# Reading the interface between a nanobody and PatD

The target is PatD, a heterocyst frequency control protein from cyanobacteria (Cyanophyceae), and the sequence here may cover just one domain. The site is a mostly helical surface where acidic side chains sit beside hydrophobic ones.

Target sequence: MAKLSEEVLTIVLNLQRQLLKLIDEVTATEFVIFEQFGEVEGTIDYFRQLQNAQERADSYYQRLFTTLRQIYPSQPIAAHDRLELLDQFIGEAEATIDAVGATISEIRRDFNLS

Starting nanobody: QVQLVESGGGLVQAGGSLRLSCAASERTPGINLLGWFRQAPGKEREFVAAIYWIVGVTDYADSVKGRFTISRDNNKNTISLQMNSLKPEDTAVYYCAAAGAVPDKSDPSEWAHWGQGTQVTVSS

Predicted starting complex, target first:
């Protein structure tokens, strides 16, 4: 018995893929800045922003994962509050992806990275 | 900015039906909760129904359960409220609303975006 439509499951898995891609981009940006400039007064705040962005992306990856694990074992149907929470986390993950993406772009621009 | 436009209000006799629609100008990331509130003269706005856009789960106020049905149309960025077995106490201005994550769906102050409202009048 499907607990969610295939469309919704695909949306969630795609969001997790995007969150992992952002974590890769955040850590790659961090690596390049540290390699070229080191950890100094001019880069410390950028590293904090990148670490915060990584933590936010990782948090929503985990929230989506955990919520799916709570939905599928429930019988005979998924709990109403778990379905509400999933929808909420989908929306928040979408917003987080946009925000983290913007942060990466701004930081890369500030350091003239491609 | 999401803009919400209601339609479908009118005058109907008790026991009748109406269908309200709310068009959203765009889908905004993080704004997934859509719903209906109503306000009768001299009363505060009260929650009627909500739908979570992606998953499709719905909630209803006790006073309308079994009579009202909220639905969505992804292709048109609209939600609808089918109101059956209408009673005079359903007379109110009906507002479409949208929100992100909210602690209390029934609290109007938690909702960020509102339509202009559409009048529903149920005569005996």
């Amino acid at each position: 018995m499907a607990k969610l439509s295939e469309e919704v499951l695909t949306i969630v898995l795609n969001l997790q893929r995007q969150l992992l891609k952002l974590i890769d981009e955040v850590t790659a940006t961090e690596f390049v800045i540290f390699e070229q400039f080191g950890e100094v007064e001019g880069t410390i705040d950028y590293f904090r922003q990148l670490q915060n962005a990584q933590e936010r992306a990782d948090s929503y990856y985990q929230r989506l994962f955990t919520t799916l694990r709570q939905i599928y074992p429930s019988q005979p149907i998924a709990a109403h509050d778990r379905l509400e929470l999933l929808d909420q986390f989908i929306g928040e993950a979408e917003a987080t992806i946009d925000a983290v993406g913007a942060t990466i772009s701004e930081i890369r621009r500030d350091f003239n990275l491609s | 900015q999401v803009q919400l436009v209601e339609s479908g209000g009118g005058l109907v006799q008790a026991g009748g039906s109406l269908r309200l629609s709310c068009a959203a100008s765009e889908r905004t990331p993080g704004i997934n909760l859509l719903g209906w509130f109503r306000q009768a003269p001299g009363k505060e706005r009260e929650f009627v129904a909500a739908i979570y856009w992606i998953v499709g789960v719905t909630d209803y106020a006790d006073s309308v359960k079994g009579r009202f049905t909220i639905s969505r149309d992804n292709n048109k960025n609209t939600i609808s409220l089918q109101m059956n077995s209408l009673k005079p106490e359903d007379t109110a201005v009906y507002y479409c609303a949208a929100a992100g994550a909210v602690p209390d769906k029934s609290d109007p102050s938690e909702w960020a975006h509102w339509g202009q409202g559409t009048q529903v009048t149920v005569s005996s």

All structures and binding effects here are computed, not measured, and may be mistaken. Residues are numbered sequentially along each chain, without an antibody numbering scheme.

The starting nanobody uses all three binding loops. In CDR1, R27 forms a salt bridge with target E94. CDR2 lies along the target helix from H80 to I90, with backbone hydrogen bonds to target D87. In CDR3, A101 rests on target Q88 and K105 pairs with target E84. Each variant makes replacements in the current lead, the best nanobody so far.

## CDR2 and its neighbours along the target helix

Problem: What does I31→N + V55→T + V57→S do to the starting design?

Solution: It is predicted to diminish binding sharply. In the current lead, V55 touches target L83, L86 and D87, while V57 covers target H80, L83 and E84. Binder I31 has no stable contact. The variant cannot be placed reliably, but making both valines polar plausibly weakens their packing around target L83.

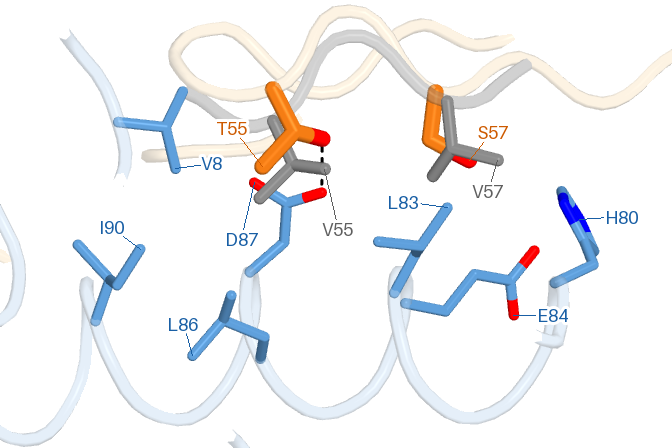
V55→T and V57→S near target H80, L83 and D87, with old side chains gray, new ones orange and target residues blue. Only one of the repeated predictions is pictured each time, with dashes for its possible hydrogen bonds; only those that persist from model to model count as bonds in the text.

Problem: How does N32→V + T58→Y + D59→K fare?

Solution: This variant is a far poorer predicted binder. Binder N32 originally hydrogen-bonds to the backbone of target D87, D59 bonds to target H80, and T58 only grazes that histidine. Lysine might seem a better neighbour for target E84 than aspartate, yet no convincing complex emerges. Losing the original hydrogen bonds could outweigh any benefit from charge.

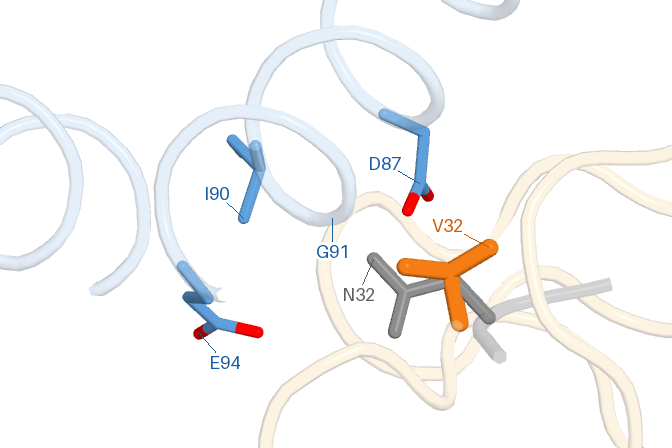
N32→V beside target D87, I90, G91 and E94.

Problem: What happens with I54→H + V55→E + V57→F, all in CDR2?

Solution: The combination underperforms badly in silico. Binder I54 normally leans on target I90, and both it and V55 make backbone hydrogen bonds to target D87. The new contacts are uncertain, though glutamate would bring a negative charge close to that aspartate, and phenylalanine may crowd the space V57 fills.

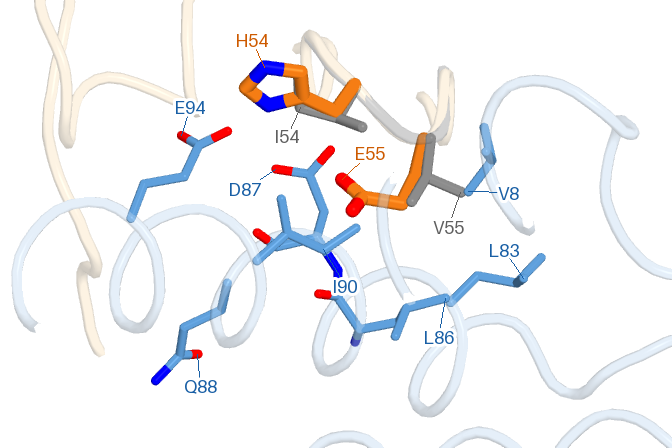
V55→E and I54→H, laid onto the earlier design's pose, near target L83, D87 and I90.

Problem: Does V55→T + V57→T + A112→D change the prediction?

Solution: Yes, it is predicted to be very harmful. Binder A112, in CDR3, has no lasting contact, whereas both valines meet target L83. Threonine keeps roughly the shape of valine but exchanges a methyl for a hydroxyl. This suggests that the patch needs hydrophobic character, although there is no dependable pose and the added aspartate may contribute.

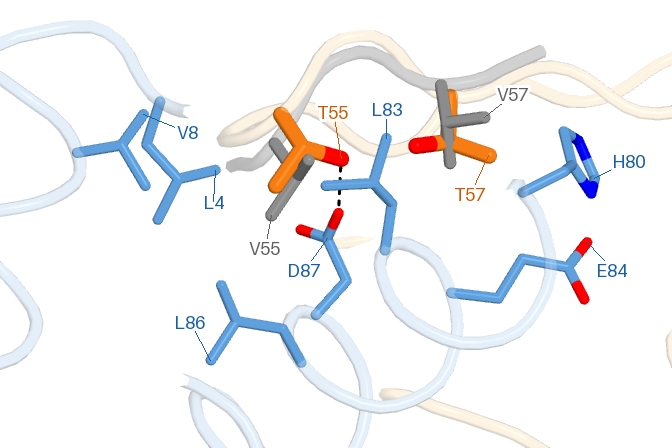
V55→T and V57→T beside target H80, L83, E84 and L86.

## The CDR1 and CDR2 surface

Problem: What is the effect of G30→D + V55→Y + G56→R?

Solution: Predicted binding is greatly diminished. Binder G30 shares a backbone hydrogen bond with target G91, G56 brushes target D87, and V55 sits against target L83 and L86. All three positions grow, and the variant finds no clear placement. Crowding or the loss of glycine's backbone freedom could be responsible.

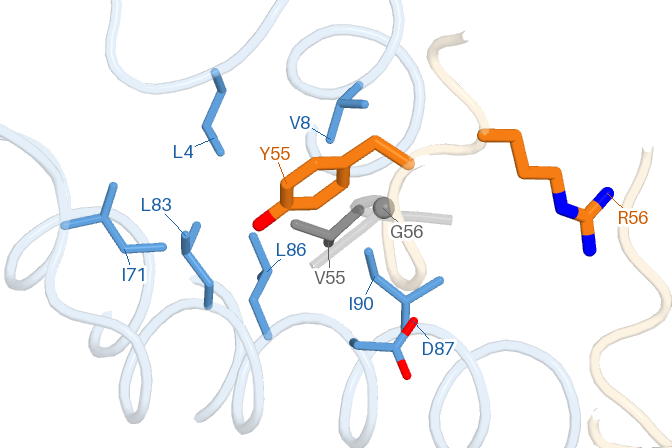
V55→Y and G56→R near target L83, L86, D87 and I90.

Problem: How does G30→A + Y52→W + I54→L compare with the current lead?

Solution: It underperforms by a wide margin in silico. Before the replacements, Y52 lies against target E84 and D87, I54 against target I90, and G30 beside target G91. Afterwards, the binding geometry is unresolved. Even alanine's methyl might disturb the close backbone approach, but the three effects cannot be separated.

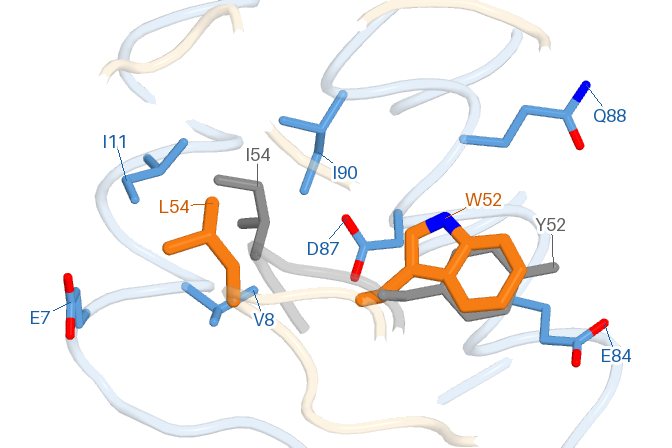
I54→L and Y52→W near target E84, D87, Q88 and I90.

Problem: What comes of R27→G + P29→R + N32→Y, all in CDR1?

Solution: The result is a much poorer predicted binder. Glycine cannot keep R27's salt bridge to target E94, and the other replacements alter P29, which rests on that glutamate, and N32, which bonds to target D87. No trustworthy pose shows whether the new arginine could take over the salt bridge.

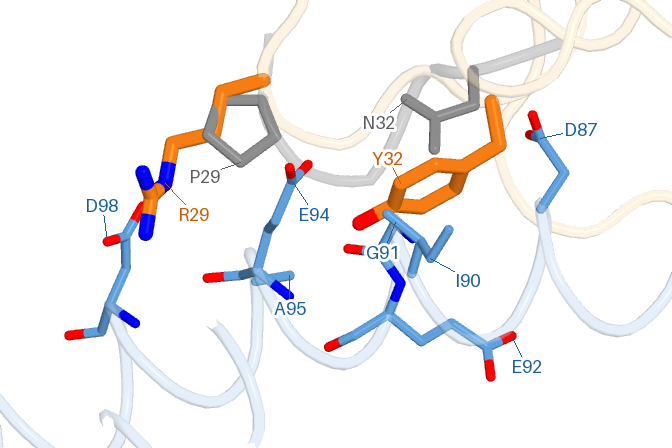
P29→R and N32→Y, laid onto the earlier design's pose, near target D87, G91 and E94.

Problem: What does Y52→W + I54→Y + V57→I do?

Solution: It is predicted to boost binding, and becomes the current lead. W52 keeps the contacts with target E84 and D87 and adds target Q88. Y54 retains the backbone bond to target D87 and the packing on target I90, while reaching target I11 and hydrogen-bonding to target E94. I57 covers the same residues as valine did. Elsewhere, P29 gains contact with target A95 and V55 loses target L86.

The larger aromatics probably help by spanning more surface, with tyrosine also offering a hydroxyl to an acidic partner. Y52→W appeared in an unfavorable combination earlier, so the accompanying replacements matter.

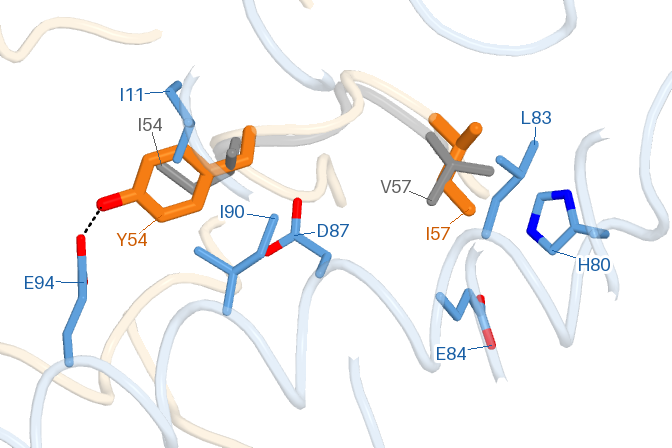
I54→Y and V57→I with target I11, H80, L83, I90 and E94.

Problem: How does I31→Y + I57→V fare?

Solution: This pair outperforms the current lead in silico and is carried forward, along with W52 and Y54. Binder position 31 has no persistent target contact with either side chain. The restored V57 still meets target H80 and L83, but lacks isoleucine's contact with target E84. These contacts do not explain the gain.

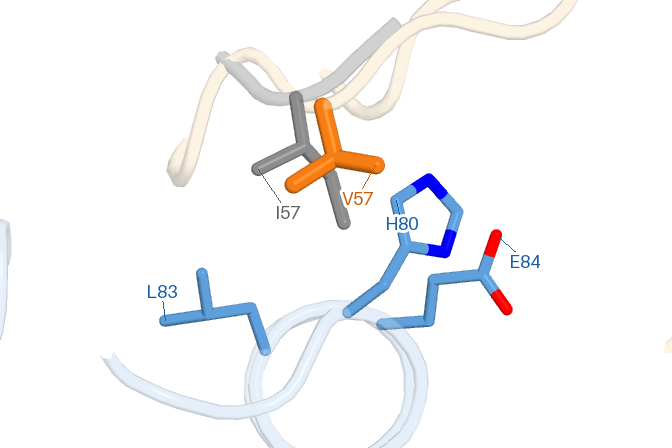
I57→V beside target H80, L83 and E84.

Problem: What follows from G30→D + Y54→F + V55→E?

Solution: Together they are predicted to be strongly harmful. Phenylalanine lacks the hydroxyl that lets Y54 bond to target E94. The other replacements put acids where G30 meets target G91 and V55 meets target L83 and D87. Repulsion from this acidic helix is a reasonable guess, though the variant's placement is too uncertain to confirm it.

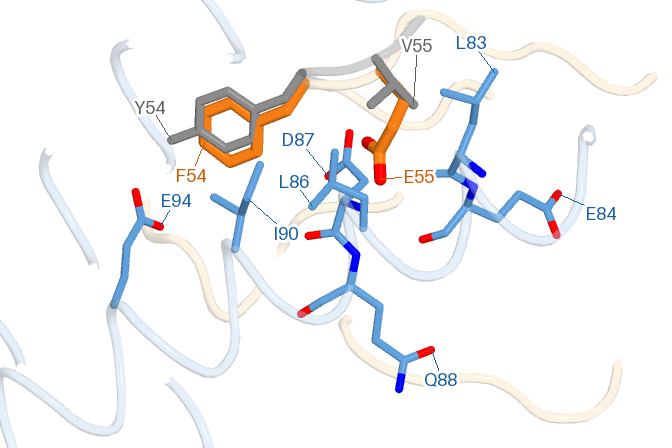
V55→E and Y54→F, laid onto the earlier design's pose, near target L83, D87 and E94.

## The loops around target D87 and Q88

Problem: What happens with P29→V + W53→R + P103→D, one replacement in each loop?

Solution: The variant is a better predicted binder and takes over as the current lead. V29 touches target E94 and A95 as proline did, R53 skims target D87 as tryptophan did, and position 103 still has no regular partner. Binder V57 regains target E84, while G30 loses its backbone bond to target G91. Arginine may complement the acidic surface, but no new salt bridge appears and the cause remains unclear.

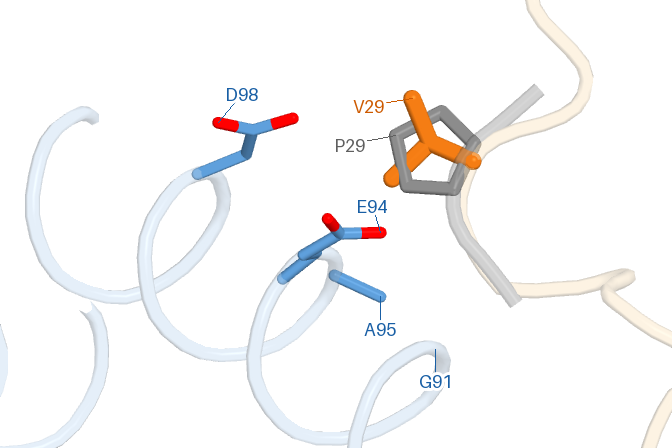
P29→V near target G91, E94, A95 and D98.

Problem: How does Y54→L + T58→I + A101→V compare?

Solution: It is predicted to diminish binding substantially. L54 holds on to target D87 and I90 but gives up tyrosine's contact with target I11 and its bond to target E94. Binder position 58 loses a faint contact with target H80. Where A101 sat against target Q88, valine only grazes target Q88 and E92. The shorter reach at position 54 is a likely contributor.

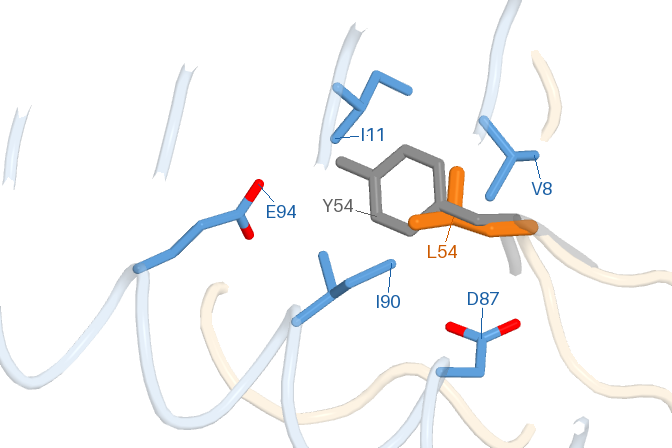
Y54→L with target I11, D87, I90 and E94.

Problem: What does W52→Y + Y54→I, a return to the starting residues at both positions, do?

Solution: It underperforms heavily in silico. Y52 loses the contact with target Q88 and a hydrogen bond that W52 makes to target E84 in the current lead. I54 reaches neither target I11 nor E94. Nearby, N32 loses a hydrogen bond to target D87, and V57 loses target E84. This reversal supports the value of W52 and Y54 as a pair, without dividing the credit between them.

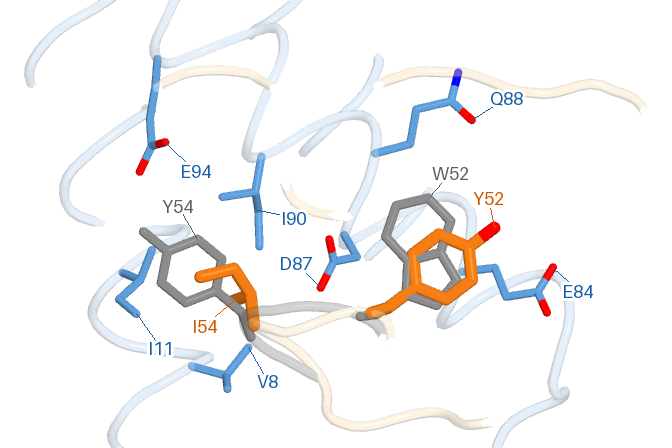
Y54→I and W52→Y with target I11, E84, Q88 and E94.

Problem: What is the outcome of Y54→N + V55→Y + G100→H?

Solution: The set is predicted to be highly harmful. Asparagine is probably too short to span target I11 and E94 as Y54 does. Bulk is also added where V55 meets target L83 and where G100, in CDR3, lightly touches target Q88. With no reliable bound arrangement, lost reach and crowding both remain possible.

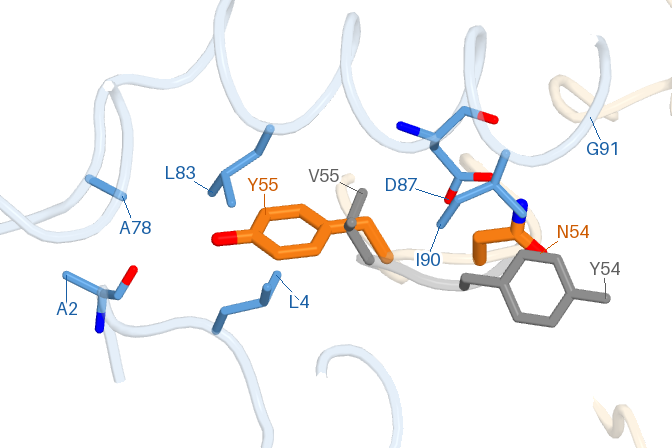
V55→Y and Y54→N, laid onto the earlier design's pose, near target L83, D87 and I90.

Problem: How does the nanobody respond to W52→N + Y54→H?

Solution: It becomes a far poorer predicted binder. N52 touches only target D87, giving up target E84 and Q88. H54 keeps target D87 and I90 but loses target I11 and E94. Both new side chains can form hydrogen bonds, so polarity alone seems insufficient without the size to reach those partners.

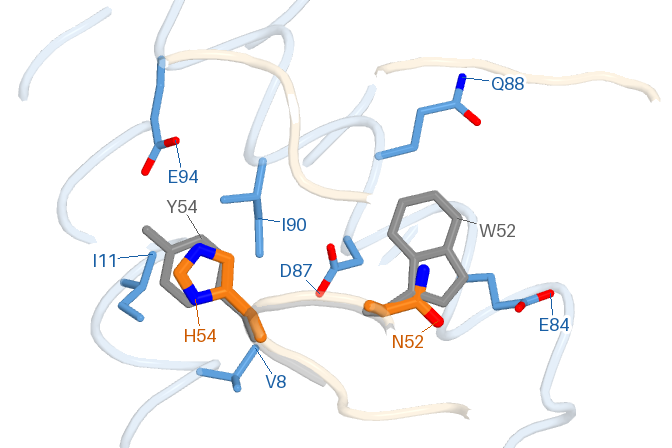
Y54→H and W52→N with target I11, E84, D87, Q88 and E94.

Problem: What does N32→F + W52→F + R53→N bring?

Solution: Modelled binding diminishes steeply. In the current lead, N32 hydrogen-bonds to target D87 and W52 to target E84, and a phenylalanine side chain can do neither. Replacing R53 also removes a positive charge near target D87. These losses may explain the result, although the variant has no well-defined pose.

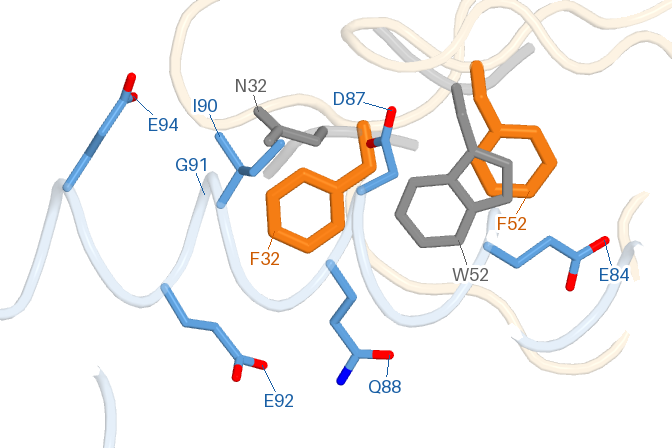
N32→F and W52→F near target E84, D87, Q88 and G91.

## The whole interface

The best design overall carries P29→V + I31→Y + Y52→W + W53→R + I54→Y + P103→D. It is a far better predicted binder than the starting nanobody, with moderate confidence in its modelled interface.

Final nanobody: QVQLVESGGGLVQAGGSLRLSCAASERTVGYNLLGWFRQAPGKEREFVAAIWRYVGVTDYADSVKGRFTISRDNNKNTISLQMNSLKPEDTAVYYCAAAGAVDDKSDPSEWAHWGQGTQVTVSS

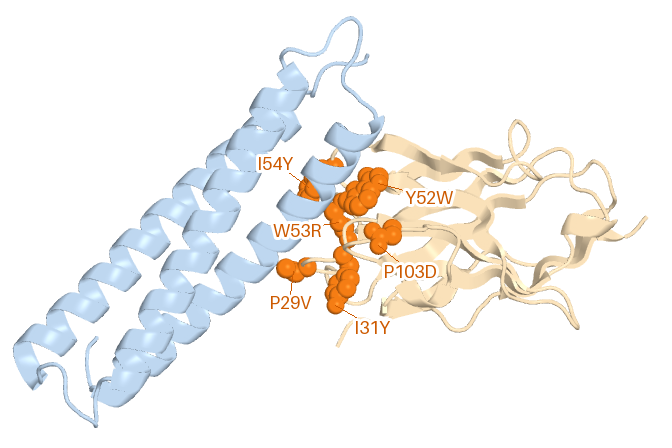
The final complex, with the target pale blue, the binder pale orange and side chains that differ from the start as orange spheres.

The predictions favor large CDR2 aromatics that can also donate hydrogen bonds. W52 covers target E84, D87 and Q88, and Y54 extends across target I11 and I90 to bond with target E94. Beside them, compact hydrophobic side chains suit target L83: valine at binder position 55, and valine or isoleucine at 57.

Target D87 is the polar hub, held by N32 and the backbone of binder positions 54 and 55. The favored designs also keep positive R27 and K105 opposite target E94 and E84, respectively, and small A101 against target Q88. Binder V29, Y31, R53 and D103 arrive in helpful combinations, but their individual value is unknown.

The predictions disfavor smaller side chains at binder positions 52 and 54, polar or bulky ones at 55 and 57, and replacements of G30 or N32. Each warning rests on combined replacements, so it is most useful as a pattern: keep the target's hydrophobic patches covered, and give its acidic residues hydrogen-bond donors or positive partners that can reach them.